# Reading a minibinder interface on methylmalonyl-CoA epimerase

The starting design is a helical minibinder of 67 residues, directed against methylmalonyl-CoA epimerase.

Target: MTIDHVAIVVKDLDATLRFYTETLGFTELYREVIYDQGVEAVGLKAGDSSVELLLPLNETSPVARYRGDAATKLHHTAYRVADIEAALRALKEKGVALIDERPRRGAHGNLIAFLHPKSTGGVLIELCQPSRTRSPE

Starting design: SEEDEEVFEEMKELLREFMRRNPRSSNARKARLFLEMMEEGDPELGYLLAHQYEKENPEFREFFRRN

Binder helix 2 lies along the target loops bearing Ile99 and His116. Helix 3 rests against the target's Pro62, Arg65 and Tyr66 and reaches across to Arg104, while helix 1 touches Arg65. All structures and binding changes here are computed predictions, not measurements. Each variant is built on the working design, the best so far.

## Helices 2 and 3 across the target surface

Against the starting design, the Leu33Gln and Tyr53Lys variant loses heavily on predicted affinity. The binder's Leu33 packs on the target's His116, and its Tyr53 packs on Ile99 and hydrogen-bonds to Asp100 and Arg104. The variant has no reliable pose, perhaps because both replacements give up nonpolar surface.

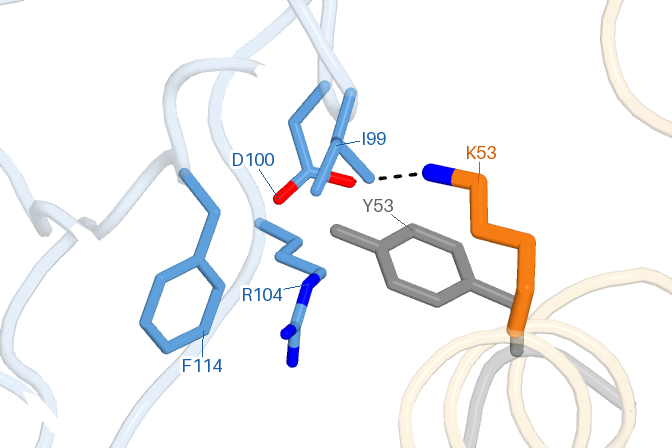
Tyr53Lys beside the target's Ile99, Asp100 and Arg104, with the old side chain gray, the new orange and target residues blue. The close-ups each come from a single predicted structure, whose polar contacts are dashed; the text goes by what most predictions agree on, which may be fewer bonds.

For Glu36Ile with Glu56Tyr, predicted binding is much lower. The glutamates form salt bridges with the target's Lys118 and Arg104, respectively. Neutral side chains cannot keep those pairings, which may explain why no dependable pose emerges.

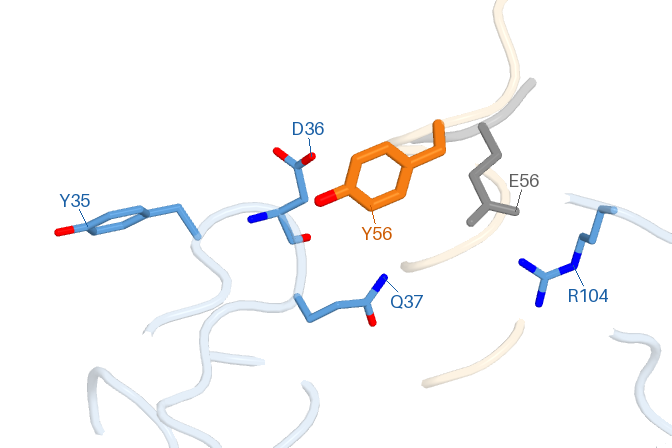
Glu56Tyr, laid onto the earlier pose, near the target's Gln37 and Arg104.

Modeled next is Leu33Val with Tyr53Val, which appears to impair binding severely and leaves the placement uncertain. Valine is nonpolar but short, so it probably lacks the reach of the residues it replaces, as well as tyrosine's hydroxyl.

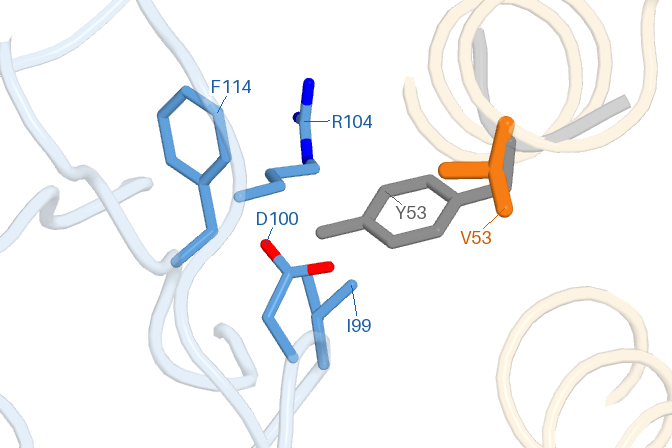
Tyr53Val near the target's Ile99, Asp100 and Arg104.

Together, Asp4Trp, Glu44Ile and Gln52Asn are predicted to weaken binding greatly, with no settled pose. Asp4 pairs with the target's Arg65, Glu44 packs on Arg65 and Tyr66, and Gln52 only grazes the target. Removing two acids near one arginine is a plausible cause.

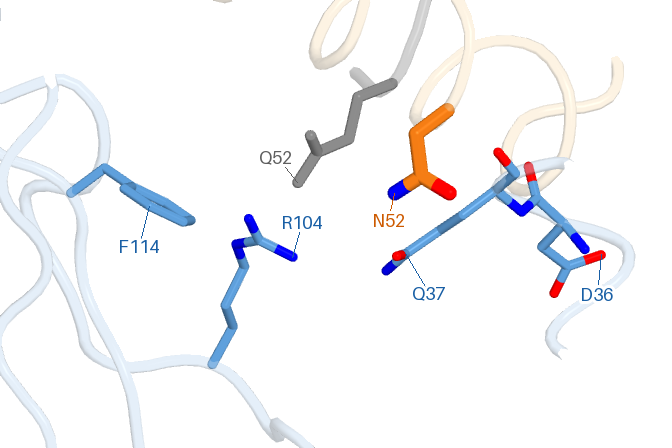
Gln52Asn near the target's Gln37 and Arg104.

The Glu36Met, Glu44Asp and Leu45Lys variant falls far behind on predicted affinity and cannot be placed reliably. Leu45 packs on the target's Tyr66, Pro117 and Leu124, an unpromising setting for a charge. However, the variant also removes the acid facing Lys118 and shortens residue 44.

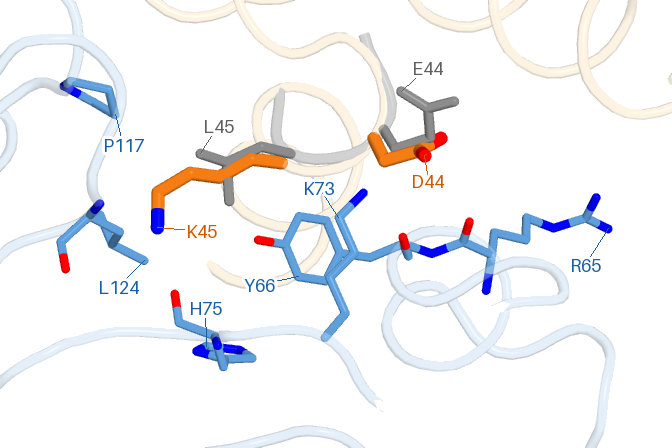
Leu45Lys and Glu44Asp, laid onto the earlier pose, by the target's Arg65, Tyr66, Pro117 and Leu124.

## The Ile99 loop and the Arg65 edge

For Val7Ala with Arg29Gln, computed binding is lower. Arg29 hydrogen-bonds to the backbone of the target's Leu98 and Ile99 and forms a salt bridge with Glu101, whereas Gln29 merely brushes Glu101. Ala7 now packs on Arg65 and the binder's Lys30 bonds to the Ile99 backbone, but these gains apparently fall short.

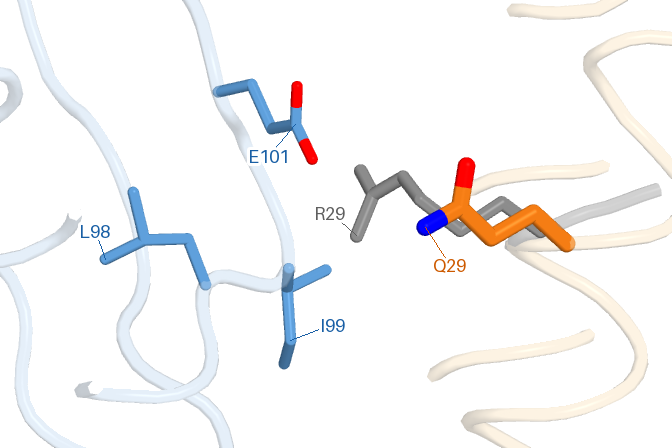
Arg29Gln beside the target's Leu98, Ile99 and Glu101.

Combining Val7Glu, Lys30Phe and Tyr47Ile appears to impair modeled binding severely, leaving no trustworthy pose. Val7 and Lys30 hardly meet the target, while Tyr47 packs on its Pro62 and Arg65. Losing that ring may matter, as may losing the positive charge near Asp100.

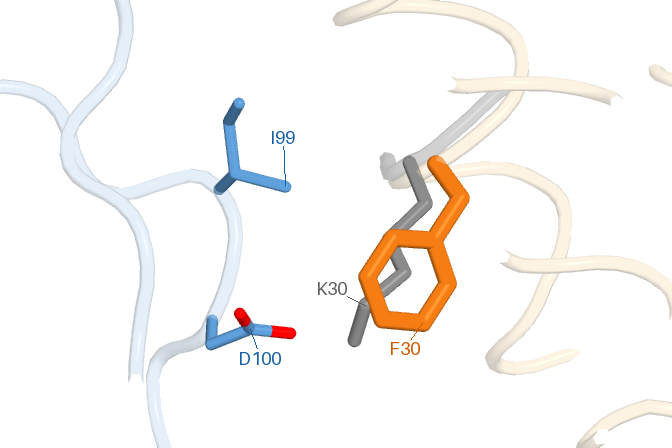
Lys30Phe near the target's Ile99 and Asp100.

The predicted effect of Val7Trp with Lys30Asn is to weaken binding, and the pose is uncertain. Val7 only skims the target's Arg65, and Lys30 its Ile99 and Asp100, so the old contacts offer little explanation.

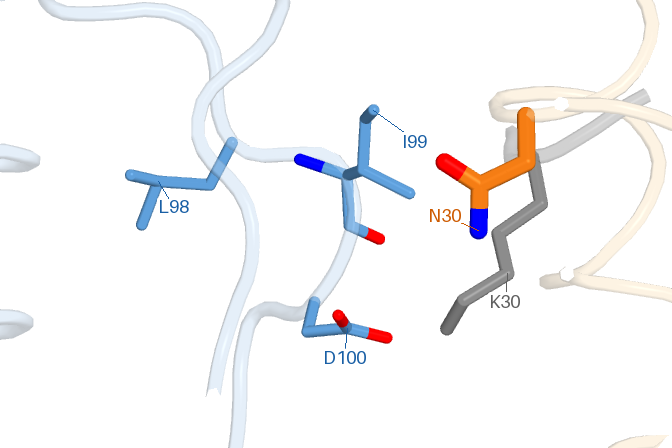
Lys30Asn near the target's Leu98, Ile99 and Asp100.

Against the working design, the Phe8Asp, Lys30Arg and His51Ser variant wins on predicted affinity. Unlike Phe8, Asp8 engages the target, forming a salt bridge with Arg65, and the binder's Glu44 gains one too. Arg30 packs on Ile99, bonds to its backbone and pairs with Asp100, while Ser51 keeps the packing on Pro62. Better charge matching is the likely reason, and all three mutations carry forward.

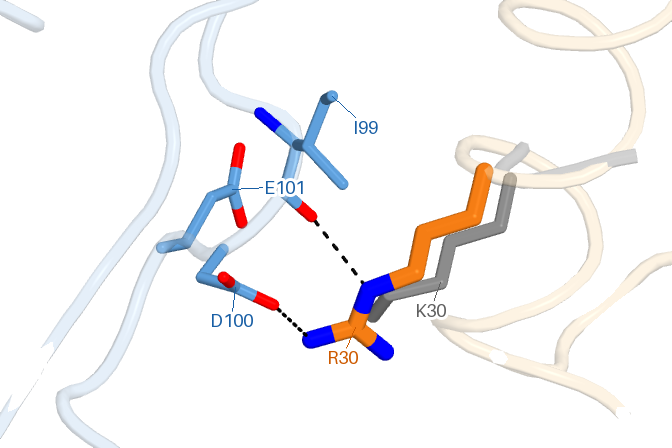
Lys30Arg beside the target's Ile99, Asp100 and Glu101.

For Ser26Glu with Leu33Tyr, predicted binding is higher. Tyr33 gives up leucine's backbone hydrogen bond to the target's His116 but packs on both His116 and Ile99, suggesting that a broad ring suits this gap. Residue 26 has no steady contact before or after. Elsewhere, Leu45 packs on the target's Leu124 and Tyr53 on Phe114, while Leu49 leaves Ile99. Both mutations join the working design.

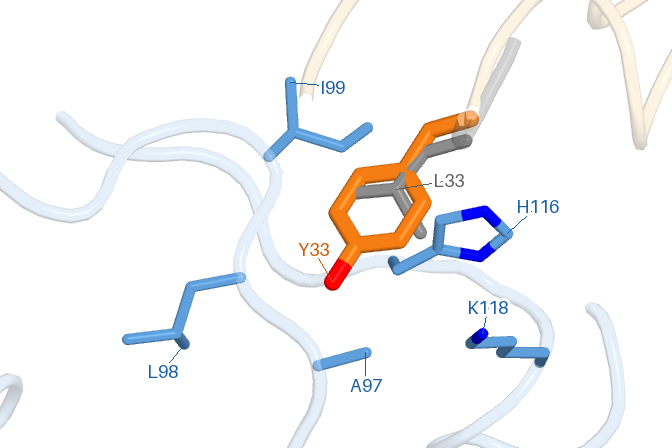
Leu33Tyr near the target's Ile99 and His116.

Modeled together, Val7Glu, Arg29Val and Arg30Glu appear to impair binding drastically, with no convincing pose. Both arginines grip the target's Ile99 loop. Replacing them removes their hydrogen-bonding groups and probably sets an acid against Asp100.

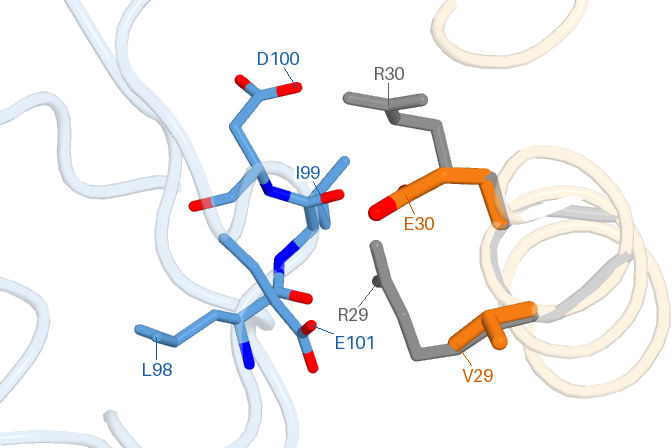
Arg30Glu and Arg29Val, laid onto the earlier pose, by the target's Ile99, Asp100 and Glu101.

## The nonpolar center and its charged borders

Tyr33Gln with Leu48Phe is predicted to weaken binding. Gln33 keeps the target's His116 and bonds to the Leu98 backbone but leaves Ile99, while Phe48 trades Tyr66 for Leu124. The binder's Leu49 and Gln52 gain contacts, but Arg30 loses its backbone bond, and Tyr53 its Arg104 bond and Phe114 packing. The rearrangement seems to cost more than it returns.

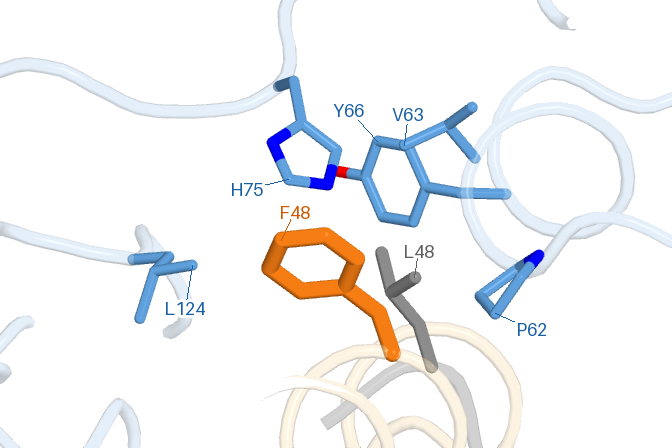
Leu48Phe among the target's Pro62, Val63, Tyr66, His75 and Leu124.

The Val7Tyr, Arg30Tyr and Tyr33Ser variant loses on predicted affinity. Tyr30 hydrogen-bonds to the target's Asp100 but lacks arginine's salt bridge and backbone bond. Ser33 and Tyr7 scarcely touch the target. Met37 gains packing on Ile99, but the binder's Phe34, Leu45 and Leu48 each lose some, suggesting a looser fit.

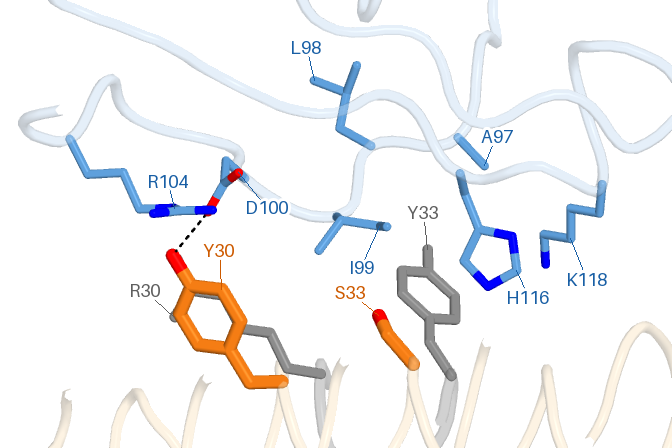
Arg30Tyr and Tyr33Ser near the target's Ile99, Asp100 and His116.

For Arg29Thr with Arg30Tyr, expected binding is far lower, and the pose is unresolved. Neither replacement can form a salt bridge with the target's Asp100 or Glu101, and threonine is probably too short to reach the loop backbone.

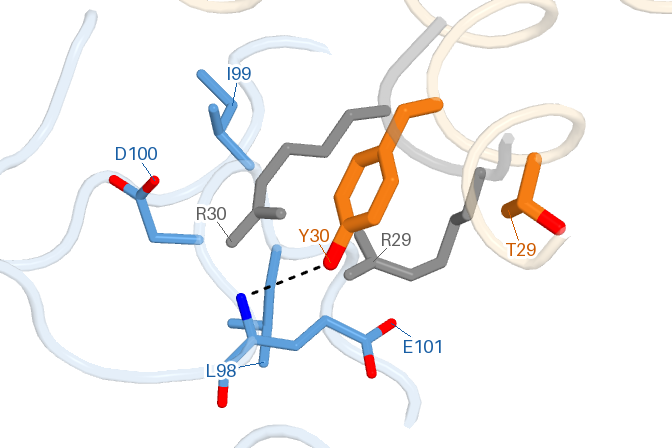
Arg30Tyr and Arg29Thr by the target's Leu98, Ile99, Asp100 and Glu101.

Asp4Trp with Arg30Lys appears to impair modeled binding sharply, giving no reliable placement. Asp4 by now only packs on the target's Arg65, where tryptophan may be too bulky. Lysine may also lose arginine's hold on the Ile99 loop, although the starting design docks with Lys30.

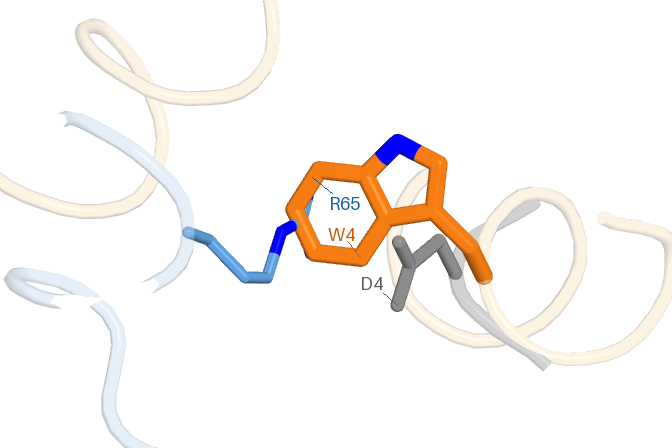
Asp4Trp, laid onto the earlier pose, beside the target's Arg65.

The predicted effect of Arg29Asn with Arg30His is to weaken binding greatly, without a clear pose. Both replacements can hydrogen-bond, but they are shorter and largely uncharged, so polarity alone seems insufficient for the target's acidic loop.

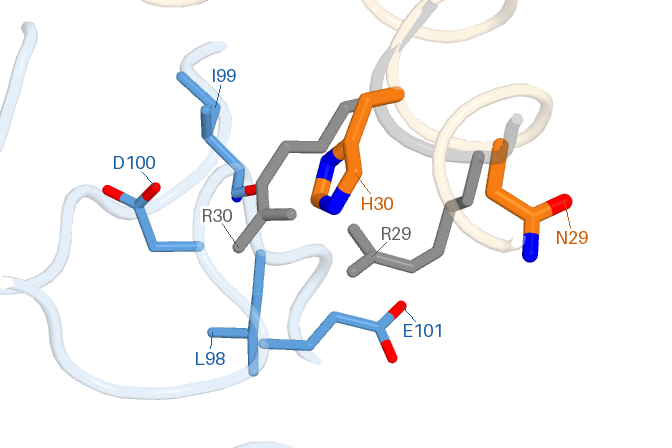
Arg30His and Arg29Asn by the target's Ile99, Asp100 and Glu101.

Against the working design, the Asp4Glu and Glu13Arg variant wins on predicted affinity. Glu4 packs on the target's Arg65 as aspartate does, residue 13 stays off the interface, and the binder's Leu49 gains packing on Phe114. These modest changes do not clearly explain the gain. Both mutations carry forward.

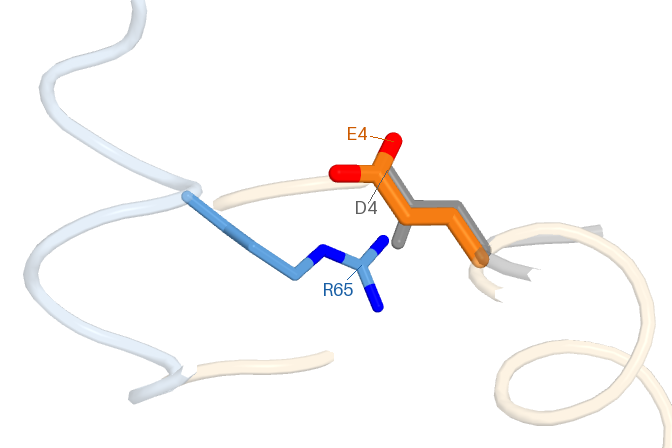
Asp4Glu beside the target's Arg65.

For Glu17Leu, Glu44Leu and Lys55Asn, predicted binding is much lower, with no secure pose. Glu17 has no steady contact, and Lys55 now just grazes the target's Asp36. Glu44 packs on Arg65 and Tyr66 and forms a salt bridge with Arg65, making its replacement the likeliest cause.

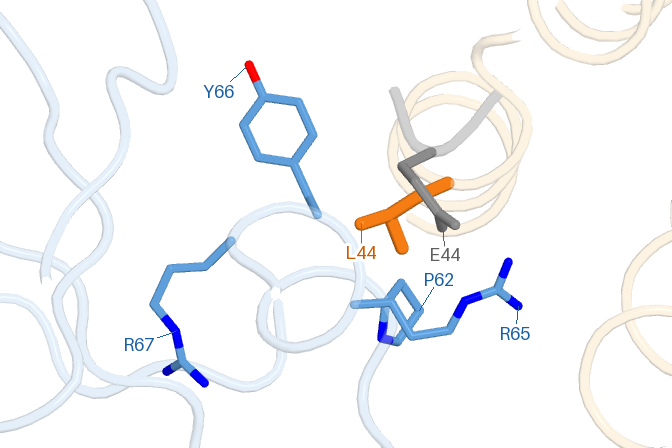
Glu44Leu, laid onto the earlier pose, near the target's Arg65 and Tyr66.

## The whole interface

The best design carries Asp4Glu, Phe8Asp, Glu13Arg, Ser26Glu, Lys30Arg, Leu33Tyr and His51Ser. It is predicted to bind far better than the start, and its interface is modeled with confidence.

Final design: SEEEEEVDEEMKRLLREFMRRNPRSENARRARYFLEMMEEGDPELGYLLASQYEKENPEFREFFRRN

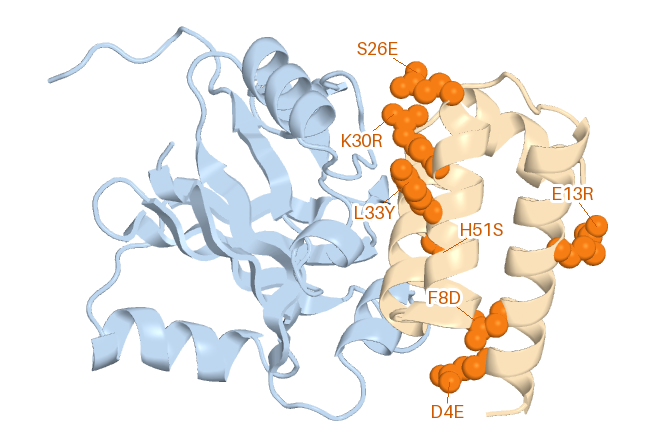
The final complex, target pale blue and binder pale orange, with side chains that differ from the start as orange spheres.

The predictions favor a nonpolar center bordered by matched charges, though no mutation is tested alone. In the center, the binder's Tyr33, Phe34 and Met37 cover the target's Ile99, His116 and Pro117. Its Leu45, Tyr47, Leu48 and Leu49 pack across Pro62, Tyr66, Phe114 and Leu124. Binder position 53 suits tyrosine, which both packs and hydrogen-bonds to Asp100 and Arg104.

At the borders, the predictions favor arginines at binder positions 29 and 30 for the target's Ile99 loop, and acids at 4, 8 and 44 around Arg65. Glutamates at 36 and 56 answer Lys118 and Arg104, and in the final model Glu26 also pairs with Arg102. The binder's Arg32 sits close to the like-charged Lys118, and no variant changes it.

The predictions argue against combinations that shorten or neutralize arginines 29 and 30, remove the border acids, shrink the side chains at 33 or 53, or put tryptophan at 4 or lysine at 45.